# Tuning a minibinder against 4-carboxymuconolactone decarboxylase

The target is 4-carboxymuconolactone decarboxylase from Alphaproteobacteria.

Target sequence: MTDRLETGRAILRQTMGDEYYEARASGRNDFNGHYRDLIDGYCFGEGWAGGPLTPRDCSLLVITMLATTGRVPELRAHLRGALNNGCTPEEIRHAMTMVGIYAGIPAGVEGFRSAEIVLAEID

Starting binder: MSRPKKEALLYRLALKMVHAENEARKRGEGPGAGLRSLTDEDLEFLRENFSDEEVREAIRDVERELW

All structures and binding outcomes here are computed predictions, with no experiments behind them.

## The binder's first helix

Against the target, the R12K form is predicted to perform on a par with the starting binder. R12, on the binder's first helix, makes a salt bridge with target E19, and lysine keeps it. Either positive side chain seems to serve. With nothing gained, the starting design remains the parent sequence, meaning the best design so far, on which each variant is built.

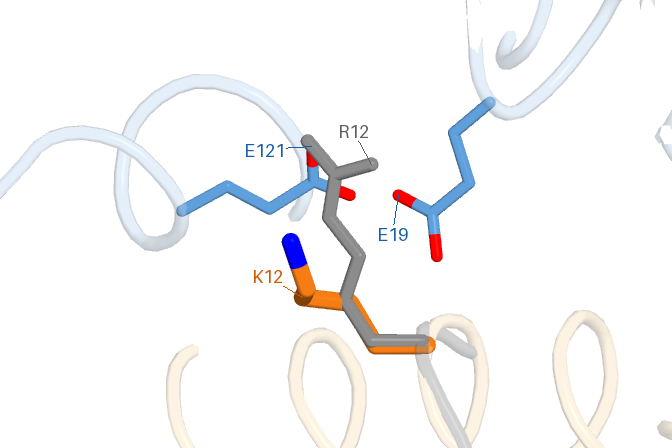
R12K near target E19 and E121, with the old side chain in gray, the new one in orange and target residues in blue. The close-ups each come from a single predicted structure, whose polar contacts are dashed; a bond that most other predictions lack is treated as absent in the text.

Consider E7D/A8E, which tends to worsen predicted binding. Binder D7 still touches target I117, as E7 did. Binder A8 lies against target A120 and E121, and glutamate there gains a salt bridge with target R80 but also puts its negative charge beside E121. That repulsion may outweigh the bridge, although the shorter side chain at position 7 could contribute. Neither mutation is kept.

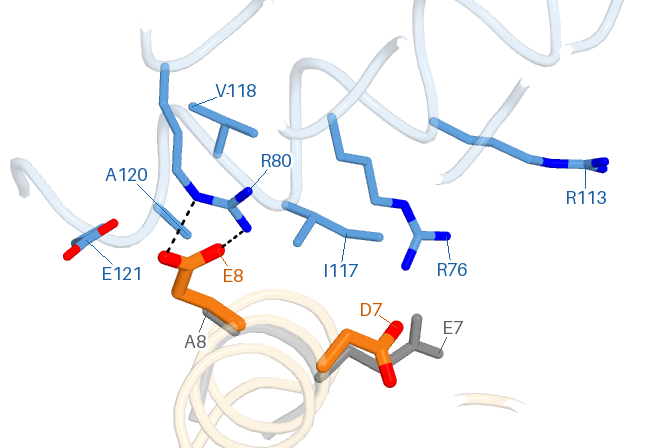
E7D/A8E with nearby target residues, including R80, I117, A120 and E121.

H19R/N22R/E23R/D61E probably impairs binding severely, going by the prediction. In the parent sequence, binder H19 rests on target E22 and A23, binder N22 hydrogen bonds to target S26, and binder E23 touches that same serine. D61, on the binder's fourth helix, meets target P73. The variant cannot be placed reliably, so there are no new contacts to read. Three bulky, positive arginines close together may be too much for this patch, and the set is dropped.

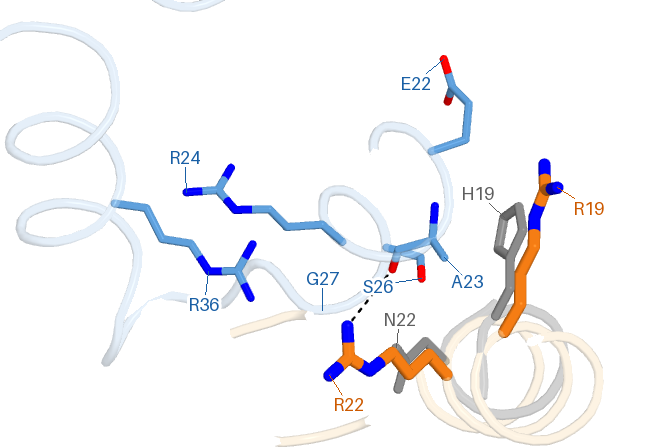
H19R and N22R beside target E22, A23, R24, S26, G27 and R36.

H19R/N22R/K26R/E65M is worth a look, because it impairs modelled binding despite adding some attractive contacts. Binder R19 forms a salt bridge with target E19, while binder M65 keeps the backbone hydrogen bond to target Y20 and reaches A77. Binder R26, like the lysine before it, only grazes target S26. Binder R22, however, trades the hydrogen bond to target S26 for one to the backbone of A23, and sits near the target's positive R36. That repulsion is a plausible cost, though not an isolated one. The parent sequence stays.

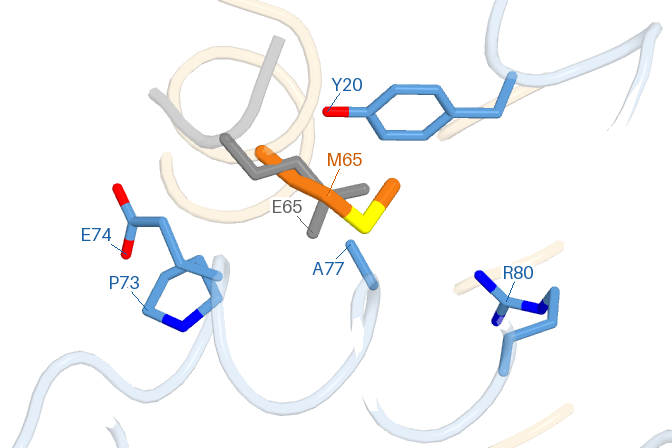
E65M among target Y20, P73, E74, A77 and R80.

## Around target R80 and the target's C-terminal helix

Following A8N/F50L, the binder's predicted affinity increases relative to the parent sequence. Binder N8 hydrogen bonds to the backbone of target E121 and touches D123. An amide can donate a bond that alanine's methyl cannot, without bringing a negative charge to this acidic stretch. Binder position 50 is in a loop and makes no lasting target contact either way, so N8 is the likelier cause, though the two are not separated. Both are carried forward, despite the loss of a salt bridge between binder R64 and target E74.

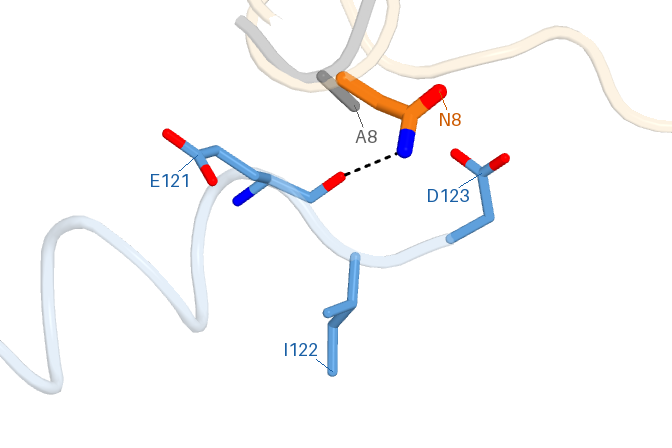
A8N near target E121, I122 and D123, with the old binder laid onto the new pose.

When you put Y11M/H19N/K26W/E65W into the binder, computed affinity falls sharply. In the parent sequence, binder Y11 lies against target R80 and E121, binder H19 covers target E22, A23 and S26, and binder K26 bonds to the S26 backbone. Binder E65 forms salt bridges with target R76 and R80. The variant has no dependable bound arrangement and is discarded. Two large tryptophans may be hard to fit, but any of the four mutations could be responsible.

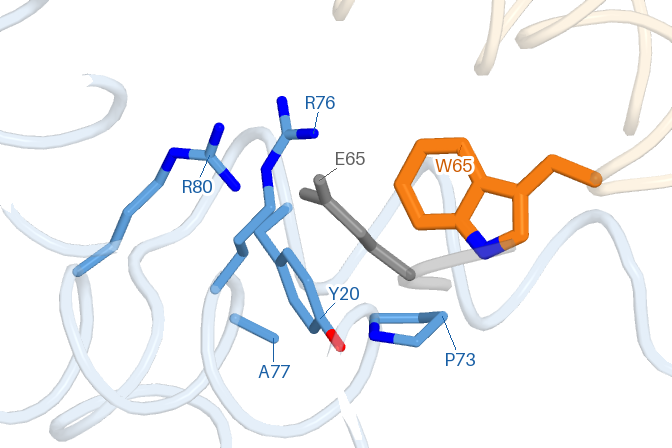
E65W laid onto the earlier design's pose, near target Y20, P73, R76, A77 and R80.

The E7D/L15W form is expected to perform worse against the target than the parent sequence. Binder L15 nestles against target E19, Y20 and A23, whereas tryptophan leaves A23 and reaches R80. Binder position 7 shifts from target A120 and E121 to I117. Meanwhile binder Y11 loses target R80 and E121, and binder N8 loses its bond to the E121 backbone. The large indole may be displacing its neighbors, although E7D has now appeared in two losing variants. Neither is kept.

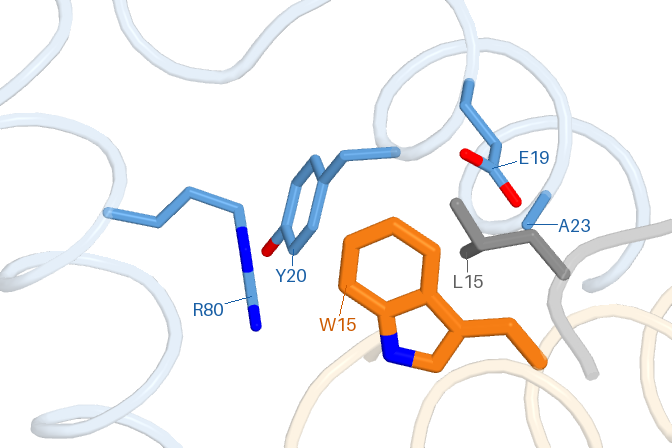
L15W against target E19, Y20, A23 and R80.

## The binder's C-terminal end and position 8

Consider R12K/E65M/L66E/W67Q, which is predicted to worsen binding greatly. In the parent sequence, the binder's tail lays L66 against target Y20, A23 and R24, and W67 against target N32, Y35, R36 and I39. No trustworthy placement emerges for the variant, and it is dropped. R12K was neutral alone, so suspicion falls on making two hydrophobic anchors polar, although E65M also removes the charge that pairs with target R76 and R80.

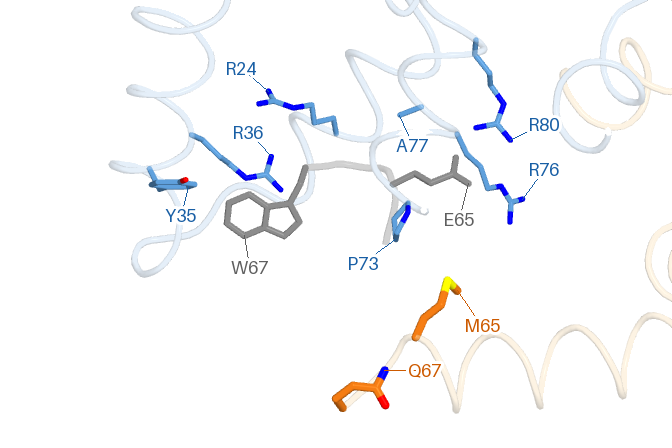
E65M and W67Q laid onto the earlier design's pose, with target residues including R24, Y35, R36, P73 and R80.

E65L probably improves binding, according to the model. At the end of the binder's fourth helix, leucine gives up glutamate's salt bridges with target R76 and R80, keeps the backbone hydrogen bond to Y20, and settles against Y20, E74 and A77. A nonpolar side chain appears to suit the tyrosine ring and alanine methyl there. Binder N8 also switches partners, leaving the backbone of target E121 and bonding to R80, which may be part of the benefit. E65L joins the parent sequence.

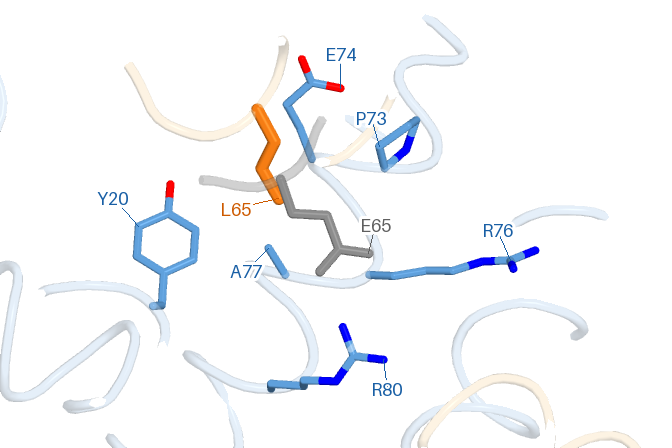
E65L among target Y20, P73, E74, R76, A77 and R80.

N8A is worth a look, because this single reversion badly impairs predicted binding. Binder N8 now hydrogen bonds to both target R80 and the backbone of I117. A methyl group can do neither, and the variant finds no convincing position on the target. Alanine was tolerated in the starting design, so the interface seems to have come to depend on these bonds. N8 stays.

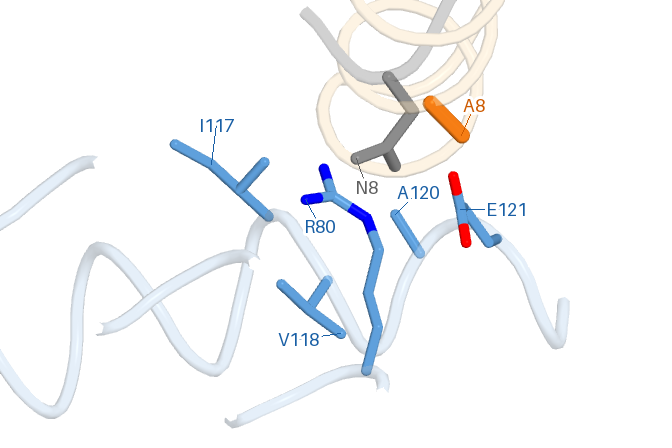
N8A laid onto the earlier design's pose, near target R80, I117, V118, A120 and E121.

Following L15Q/H19Q/R64K/L65N, modelled affinity decreases steeply from that of the parent sequence. Binder L15 and L65 both touch target Y20, binder H19 lies over target E22, A23 and S26, and binder R64 merely brushes target P73. The variant's placement is too uncertain to give new contacts. Exchanging both leucines for polar amides plausibly strips the nonpolar cover from Y20, but the mutations cannot be told apart, and all four are dropped.

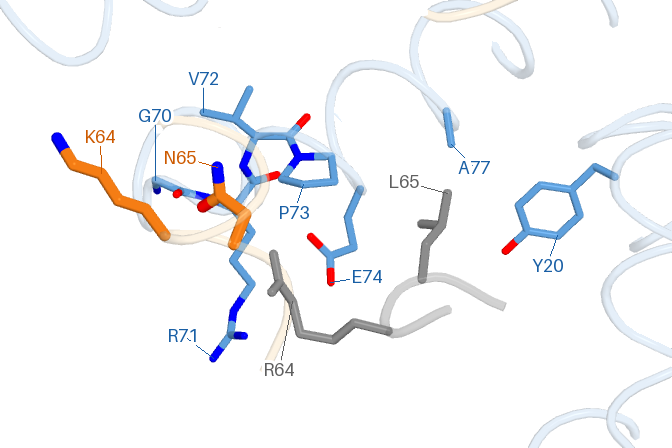
R64K and L65N laid onto the earlier design's pose, with target residues including Y20, P73, E74 and A77.

## The edge at target S26

When you put E23L/K26N into the binder, predicted affinity falls a long way. Both positions lie late in the first helix, where binder E23 touches target S26 and binder K26 hydrogen bonds to that serine's backbone. The variant yields no reliable complex and is set aside. This pair alone cannot show which mutation is responsible.

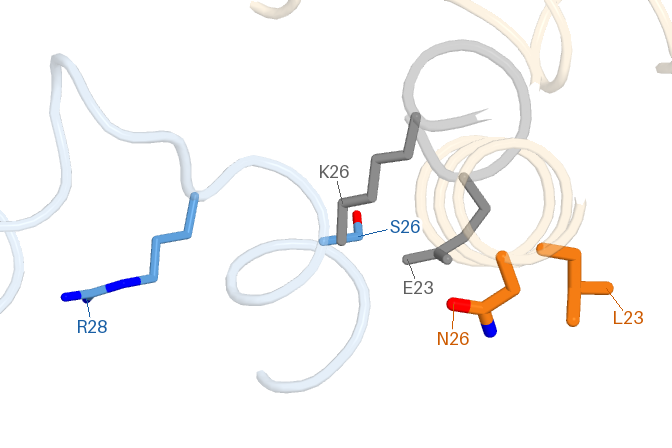
E23L/K26N laid onto the earlier design's pose, near target S26 and R28.

Against the target, the E23L form is computed to perform far worse than the parent sequence. Again the binder has no well-defined placement, so E23L is enough to account for the previous result. The modest contact between binder E23 and target S26 does not explain so large a loss. Glutamate might support the binder's own helix or suit a solvent-exposed edge, but that is conjecture. E23 is retained.

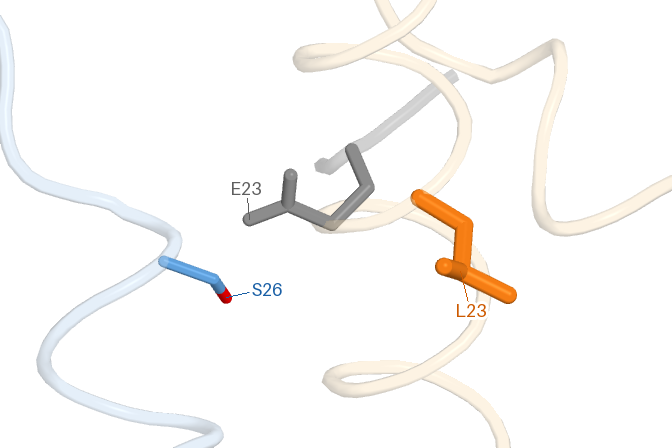
E23L laid onto the earlier design's pose, beside target S26.

Consider H19R/E23L, which tends to worsen binding drastically in the prediction. Binder H19 sits against target E22, A23 and S26, where arginine could in principle complement the acidic glutamate. It does not rescue E23L, however, and the complex remains unresolved. Since E23L does so poorly alone, this says little about H19R. The parent sequence is unchanged.

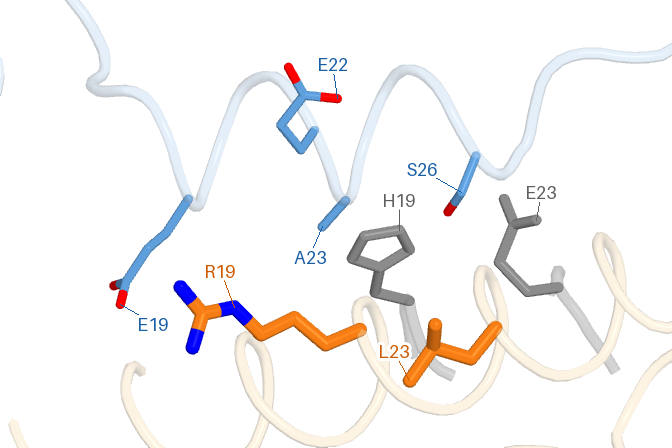
H19R/E23L laid onto the earlier design's pose, near target E19, E22, A23 and S26.

## Both ends of the first helix

N8S/S51T probably impairs binding, as modelled. Binder S8 keeps the hydrogen bond to the backbone of target I117 and adds one to E121, but lacks asparagine's bond to R80. Serine may be too short to link R80 and I117, while still offering more than alanine. Binder position 51, in a loop, has no persistent target contact before or after, though an indirect effect is possible. Neither mutation is kept.

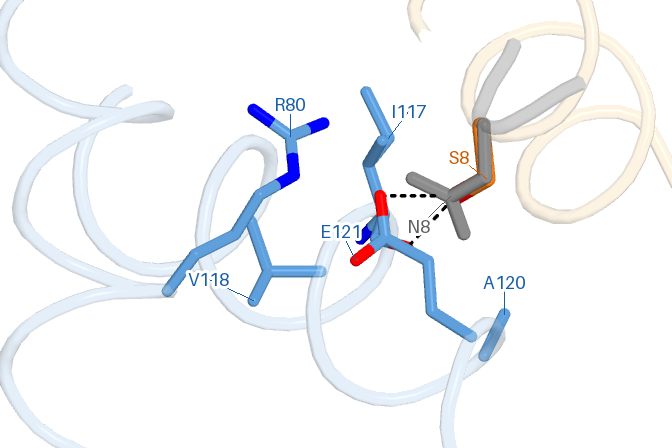
N8S among target R80, I117, V118, A120 and E121.

E7L/H19R/K26N/R56E is worth a look, because it improves predicted binding with little change in contacts. Binder L7 meets target I117 as glutamate did, plausibly as a better hydrophobic match. Binder R19 stays on target E22 and A23 but no longer touches S26, and its charge may suit the acidic surroundings. Binder N26 preserves the bond to the backbone of target S26, and position 56, on the binder's fourth helix, has no stable target contact in either form. The contacts single out no cause, and all four are kept.

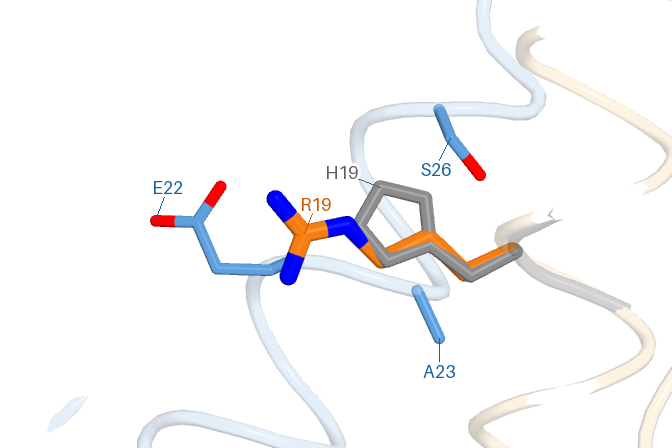
H19R beside target E22, A23 and S26.

## The whole interface

That last variant is the best design overall. It carries E7L/A8N/H19R/K26N/F50L/R56E/E65L and is predicted to bind far better than the starting binder, with a confidently modelled interface.

Final binder: MSRPKKLNLLYRLALKMVRAENEARNRGEGPGAGLRSLTDEDLEFLRENLSDEEVEEAIRDVERLLW

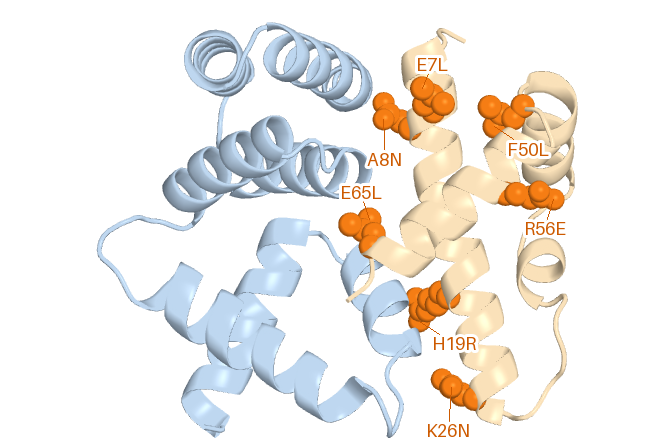
The final complex, with the target in pale blue, the binder in pale orange and side chains that differ from the start as orange spheres.

The predictions favor a binder that combines well-placed hydrogen bonds along its first helix with a hydrophobic C-terminal end. Single mutations give the firmest guidance. Binder position 8 favors asparagine, which links target R80 to the I117 backbone. Binder position 65 favors leucine against target Y20 and A77, even at the price of salt bridges. Position 12 accepts arginine or lysine opposite target E19, and position 23 strongly prefers glutamate to leucine, for reasons the contacts leave open.

The remaining preferences are inferred from grouped mutations. They favor keeping binder Y11 on target R80, binder L15 on target Y20 and A23, and binder N22 bonded to target S26, with the binder's L66 and W67 covering the surface around target Y20 and Y35. Leucine at 7, arginine at 19 and asparagine at 26 do well as part of one set.

The predictions argue against alanine or glutamate at binder position 8, and serine also appears to fall short. Other choices to avoid are leucine at 23 and, less certainly, arginine at 22 near target R36, tryptophan at 15, 26 or 65, and polar replacements for the hydrophobic residues at 15 and 65 to 67.